# Designing a minibinder against shikimate kinase

The target is shikimate kinase from Bacillaceae.

Target sequence: MINMKPIALIGFMGSGKTSIGQLLGKKLAYPVIDLDEQIEKNTNMTIGAIFDTKGEEWFRNKEEEELNKWTGKNVIVSTGGGIISRKQSRIRLKQHFHTFWLHASFEEIMKRLVEEDGTRPLWQKSKEERKELYLKRESMYKQAAHYMISTDGRKKHEIAEEIIHLM

Starting binder: MSEYERELRRLLRRALANGGRITRREFRRLVAYALAAVDEEQISEEERRSVVDVIEYYFDRQGDEDARRELVEYLSRVIARVRAARRRQ

The predicted pose of the binder on its target:
Amino acid sequence: MINMKPIALIGFMGSGKTSIGQLLGKKLAYPVIDLDEQIEKNTNMTIGAIFDTKGEEWFRNKEEEELNKWTGKNVIVSTGGGIISRKQSRIRLKQHFHTFWLHASFEEIMKRLVEEDGTRPLWQKSKEERKELYLKRESMYKQAAHYMISTDGRKKHEIAEEIIHLM
Amino acid sequence: MSEYERELRRLLRRALANGGRITRREFRRLVAYALAAVDEEQISEEERRSVVDVIEYYFDRQGDEDARRELVEYLSRVIARVRAARRRQ
């Protein structure tokens, strides 16, 4: 059977989009496309420089353009965590991709970001703001995705096998 | 100026003194203070979203020394920009 929809991986930072995407690419013999790396390549600019000089709206336009290039192709697309911020991108992910949300709980995200540091009191003031961002993004990931795949405490091979099974 | 921004600036000055080269542990600490600082600072929502997006990109690539250096350089430019805007008020 010819698969005419690419696979898209979405999720918060630290959810494993990049590493699981690479593993899926190996298992399926599909090219792995990192949208942000494609944007850097096509512009000859680092992501930081793009935001400095072109701004967010320009970046989101390029992100949308890049996402569109991959519709109808047998590829795995890994995305930046903010791709879901634009409604048109959420619609495209839903309609033209097999979109998997790699879900990590807020507690797991916090653990991956900061718990090795041992400075828990330092984080208490900003924790509420990050949780609000997390919840807002969760709502948007849910709108864009066909499947939510829990990553908490799971091995990457196990996650990749589940994704392959659900295709 | 929040204590998170003060520590972020201290970390950035140290990193820049070393050519922008930092370990993965130092990178994670830098990220932690940067996220805390943007959560507390009065900056535009666009600037906040941009900083979070850029941090997220480099966080997923923290094994790459060049990626870590690029974040150091980016955050240094953000801090300079924010401080300049404050002086104009």

All structures and binding outcomes here are computed predictions, with no affinity measurements behind them.

## 1. E56F+R61V

In the binder's third helix, E56 forms salt bridges with target K17 and R137 and hydrogen bonds with the M13 and G81 backbone. Binder R61 pairs with target D34 and E37. Is this variant a better binder than the starting design?

Result: No, it is predicted to be far poorer, and is dropped. No reliable binding pose emerges, probably because hydrophobic side chains cannot satisfy these charged partners.

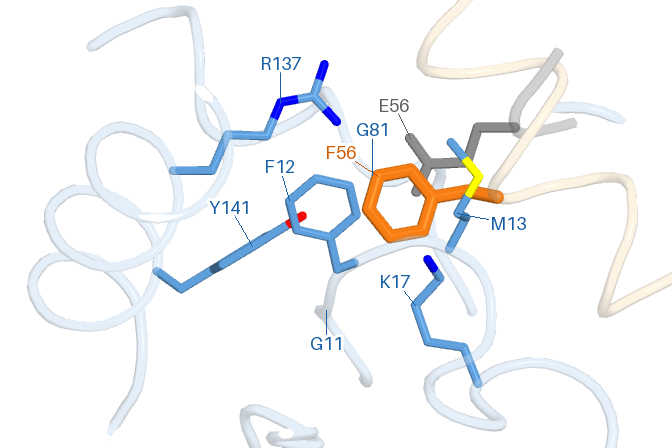
E56F overlaid on the earlier pose near target K17 and R137, with the old side chain gray, the new orange and target residues blue. Dashes in these pictures mark polar contacts in a single prediction; only those that persist from model to model count as bonds in the text.

## 2. Y57D+Y74T

Binder Y57 lies against target D36, E40 and I47, hydrogen bonding to E40. Y74, in helix 4, rests on target G48 and D52. With only these substitutions, would binding remain the same?

Result: No, predicted binding falls sharply, and the variant is dropped. Its placement is uncertain. Two rings are lost, and the target's acids may repel D57.

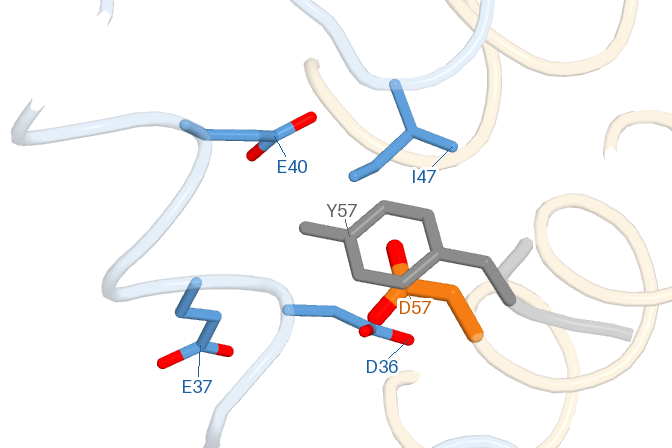
Y57D overlaid on the earlier pose near target D36, E37 and E40.

## 3. E56R+F59L

Binder E56 pairs with target K17 and R137, while F59 covers target M13, G14 and L113. Is complex formation favoured or disfavoured?

Result: Strongly disfavoured in the prediction, so neither substitution stays. There is no dependable pose. R56 would put positive charge beside two basic residues, a plausible cause, though F59L may contribute.

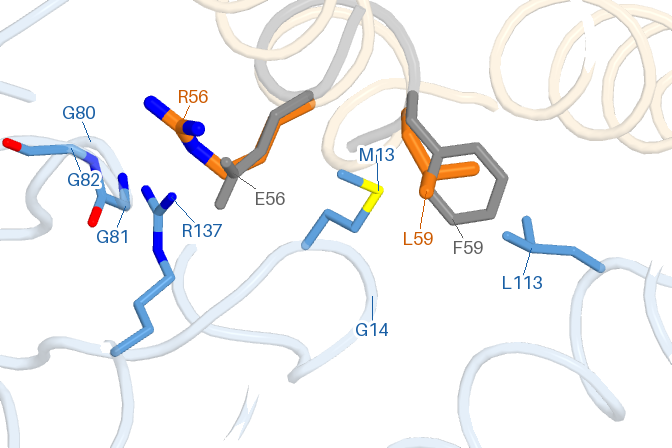
E56R+F59L with target M13, L113 and R137.

## 4. Y4Q+E46M+D53L

Y4, in the binder's first helix, touches target L122 and K125. Binder E46 and D53 lie near target E56, and D53 pairs with target R60 and R137. Is binding diminished?

Result: Yes, predicted binding is greatly diminished, and the variant is discarded. The complex is poorly defined. Losing D53's salt bridges or Y4's ring may outweigh any relief of repulsion from target E56.

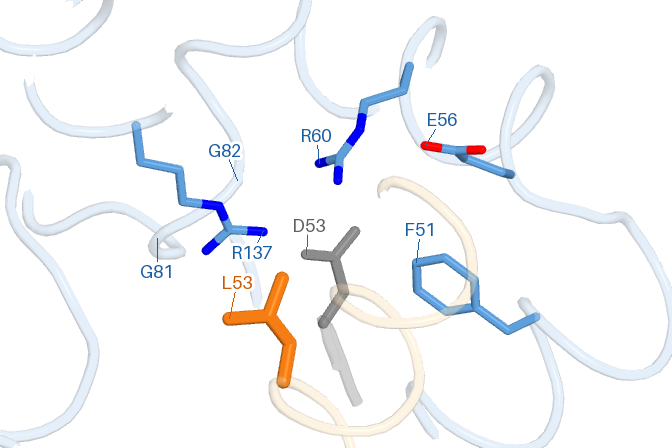
D53L overlaid on the earlier pose near target F51, R60 and R137.

## 5. Y4A+Y33D+D39S

Binder Y4 and Y33 both lean on target L122, and D39, in helix 2, pairs with target R130. Does this variant weaken or strengthen the association?

Result: It greatly weakens the modelled association and is dropped. No convincing pose appears, perhaps because L122 loses both aromatic partners.

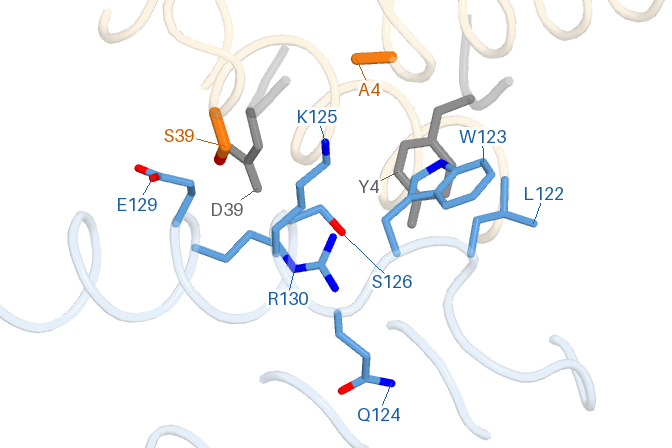
D39S and Y4A with target L122, K125 and R130.

## 6. R28H+Y74F

Binder R28, in helix 2, hydrogen bonds to the target's R112 backbone, and Y74 contacts target G48 and D52. Is this a better binder than the best design so far?

Result: No, it is predicted to be much poorer and is set aside. Its pose is unreliable. Histidine may not reach R112, and F74 lacks a hydroxyl, but the contacts hardly explain so large a loss.

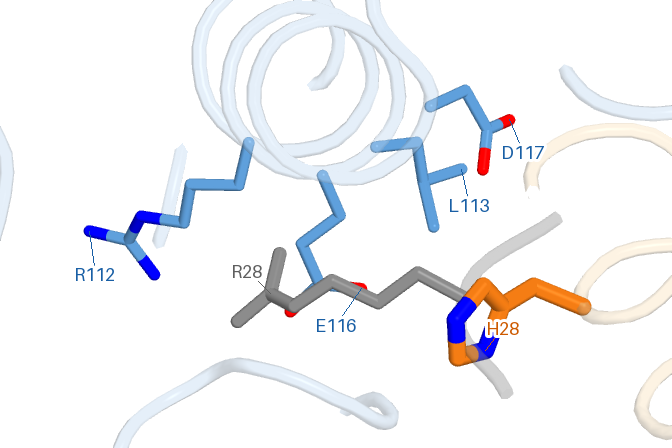
R28H with target R112, E116 and D117.

## 7. L35A+E40Q

In helix 2, binder L35 nestles against target L113 and W123, and binder E40 touches target K125. Would these substitutions leave binding the same?

Result: No, computed binding drops steeply, and neither is kept. The binder finds no clear placement. Alanine probably underfills a hydrophobic patch, while glutamine forfeits any attraction to K125.

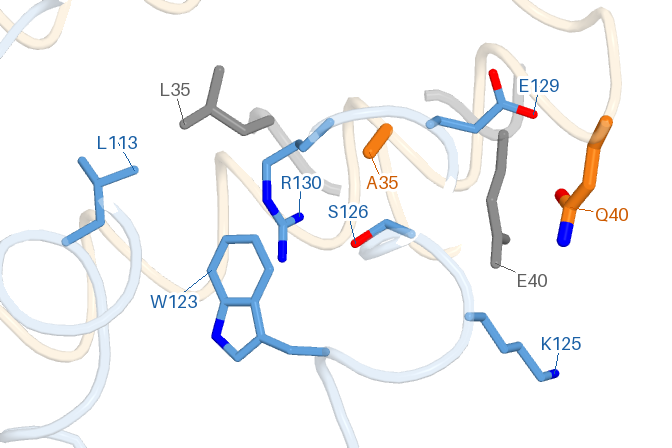
L35A+E40Q overlaid on the earlier pose near target L113, W123 and K125.

## 8. R77V+R81Y

Both binder arginines, in helix 4, form salt bridges with target D52. Does replacing them favour or disfavour the complex?

Result: The complex is predicted to be heavily disfavoured, so the arginines stay. No trustworthy pose results, plausibly because D52 loses both positive partners.

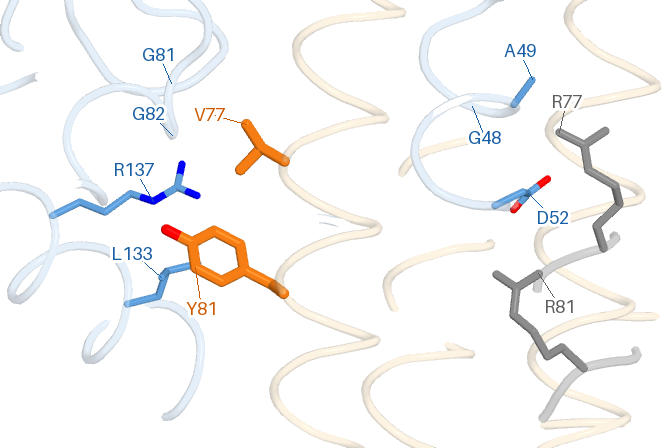
R77V+R81Y overlaid on the earlier pose near target G48, A49 and D52.

## 9. A36W+D39Q+E70Q

Binder A36 grazes target W123 and S126, D39 pairs with target R130, and E70 sits near target E40 and T46. Is binding diminished?

Result: No, predicted binding is about the same, and the starting design stays. W36 settles against target S126, while both glutamines make only faint contact. Binder R28 gains a salt bridge to target E115 as R29 loses one to D117. Gains may offset losses, and D39's salt bridge appears dispensable here.

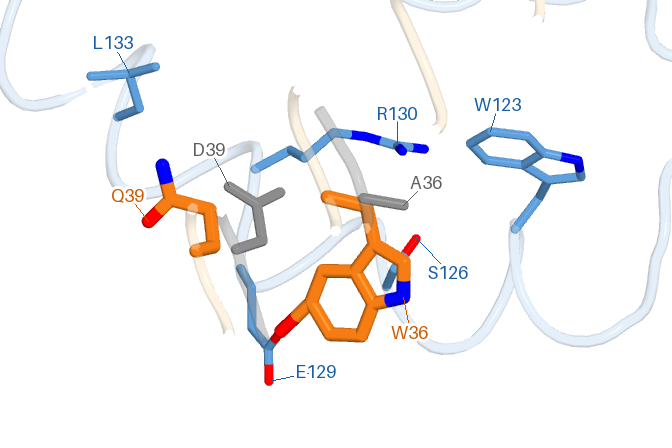
A36W and D39Q with target W123, S126 and R130.

## 10. A32E+I79L

Binder A32, in helix 2, rests against target W123, while I79, in helix 4, makes no lasting target contact. Is the association weakened or strengthened?

Result: Strengthened, according to the prediction, making this the best design so far. E32 only brushes target V114, P121 and L122, and L79 still has no steady partner. Binder D39 gains a hydrogen bond to target S126, but these contacts leave the improvement largely unexplained.

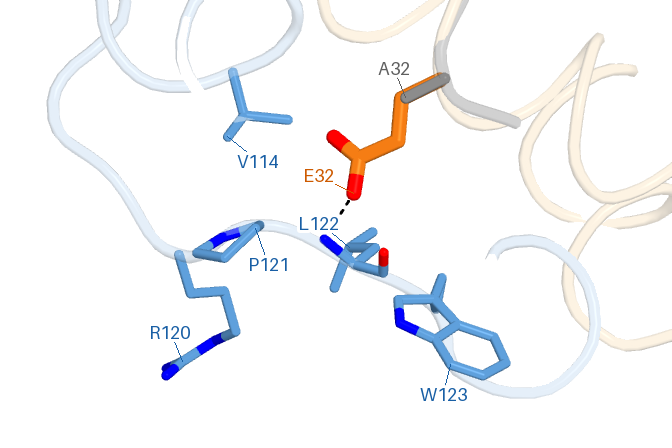
A32E with target V114, L122 and W123.

## 11. F59M+R81Y

Binder F59 covers target M13, G14 and L113, and R81 pairs with target D52. Does this variant bind better than the best design so far?

Result: No, it is predicted to bind far worse and is dropped. Its pose is uncertain. Flexible methionine may replace a flat ring poorly, or the lost salt bridge may be responsible.

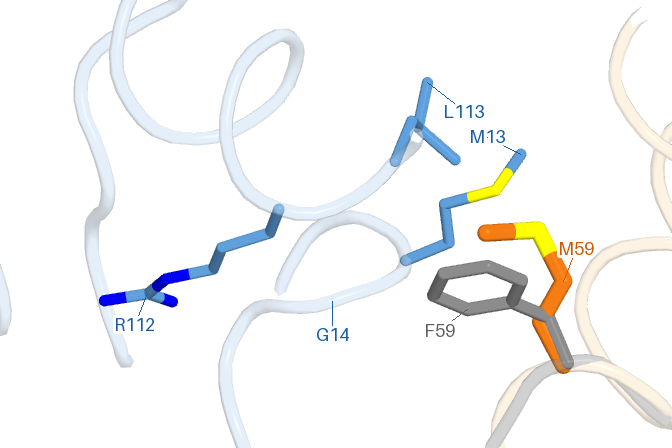
F59M overlaid on the earlier pose near target M13, G14 and L113.

## 12. R24Y+L35Y

In helix 2, binder R24 has no steady partner, and L35 now touches target R130. Would these substitutions leave binding unchanged?

Result: No, predicted binding decreases, and neither is retained. Y24 meets target R112 and Y35 meets L133, but the binder shifts, and its D39 trades target S126, E129 and R130 for K125. The added bulk may push helix 2 out of place.

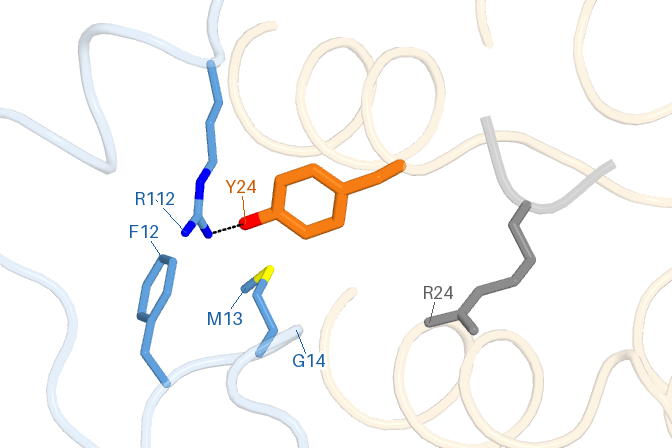
R24Y near target M13 and R112, with the old binder overlaid on the new pose.

## 13. R49E+Y58W

In helix 3, binder R49 pairs with target E56, and Y58 skims target E40 and T46 to G48. Is complex formation favoured or disfavoured?

Result: Strongly disfavoured in the model, so the variant is discarded. E49 pairs with target K136 instead, W58 only grazes target E40, and binder R48 loses a salt bridge to target E129. The new pairing apparently cannot offset the losses.

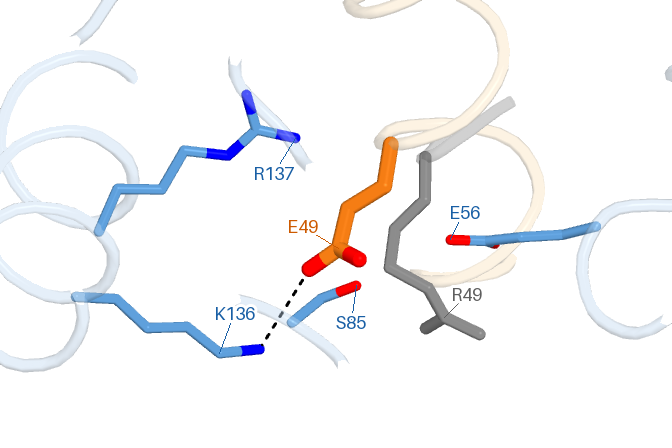
R49E with target E56, K136 and R137.

## 14. V52F+F59Y

In helix 3, binder V52 scarcely reaches target L133, and F59 covers target M13, G14 and L113. Is binding diminished?

Result: No, predicted binding is enhanced, and both substitutions join A32E+I79L. F52 contacts target F12, M13, L133 and R137, probably filling space that valine leaves empty. Y59 preserves the ring's contacts and adds a hydrogen bond to the target's R112 backbone. Either could account for the gain.

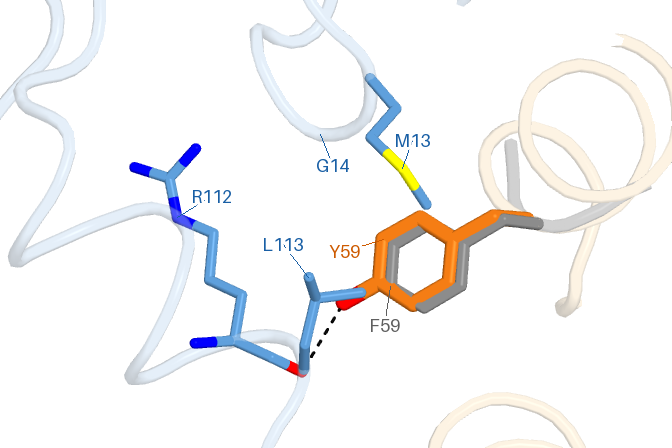
F59Y with target M13, R112 and L113.

## 15. Y57R+Q62L+E70D

Binder Y57 touches target D36, E40 and I47. Q62, in a loop, has no steady partner, and E70 lies near target E40. Does this variant weaken or strengthen the association?

Result: It strengthens the predicted association, and all three substitutions are kept. R57 forms salt bridges with target D36 and E63, despite nearby target R60, and binder Y58 now hydrogen bonds to the I47 backbone. L62 gains no partner, and D70 still faces target E40. Charge matching at 57 is the likeliest explanation and also fits variant 2, though it is not isolated.

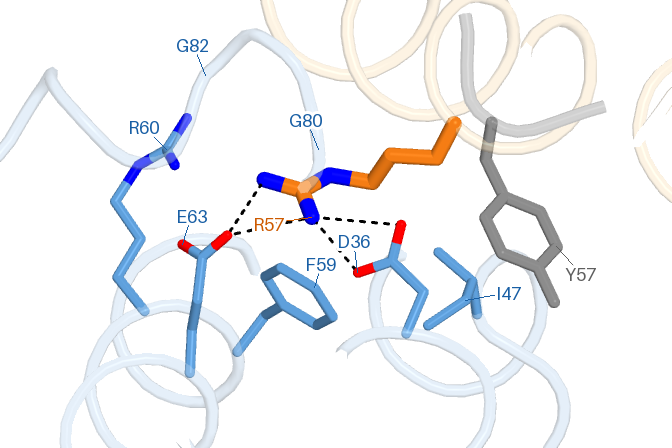
Y57R with target D36, R60 and E63.

## What the predictions favour

The best design carries A32E+V52F+Y57R+F59Y+Q62L+E70D+I79L and is predicted to bind far better than the start, with a confidently modelled interface.

Final binder: MSEYERELRRLLRRALANGGRITRREFRRLVEYALAAVDEEQISEEERRSVFDVIERYYDRLGDEDARRDLVEYLSRVLARVRAARRRQ

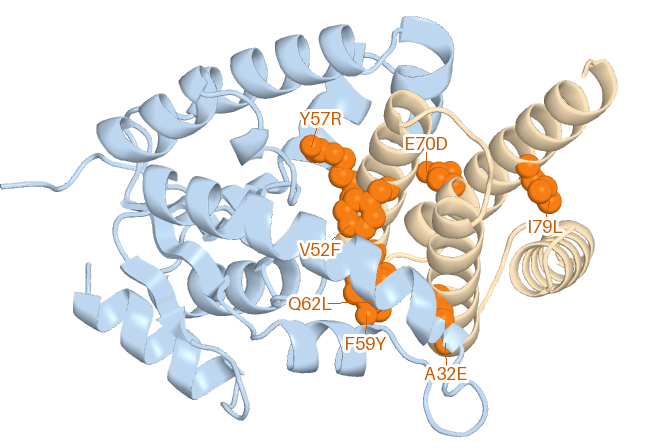
The final complex, with the target pale blue, the binder pale orange and side chains changed from the start as orange spheres.

Every variant combines substitutions, so individual preferences are inferences. Helix 3 carries much of the interface. The predictions favour acids at binder 53, 56 and 60, facing target R60, R137 and K17, and arginines at 57 and 61, facing the acids D36, E63, E37 and E40. Aromatic rings at binder 52 and 59 suit the surface around target M13.

On the flanks, they favour binder Y4 and Y33 against target L122, E32 and a medium-sized hydrophobic residue at 35 against W123, and Y74, R77 and R81 around target D52. They disfavour removing the acid at binder 56, placing one at 49 or 57, stripping the interface's rings or helix 4's salt bridges, and adding bulk at 24 and 35 together.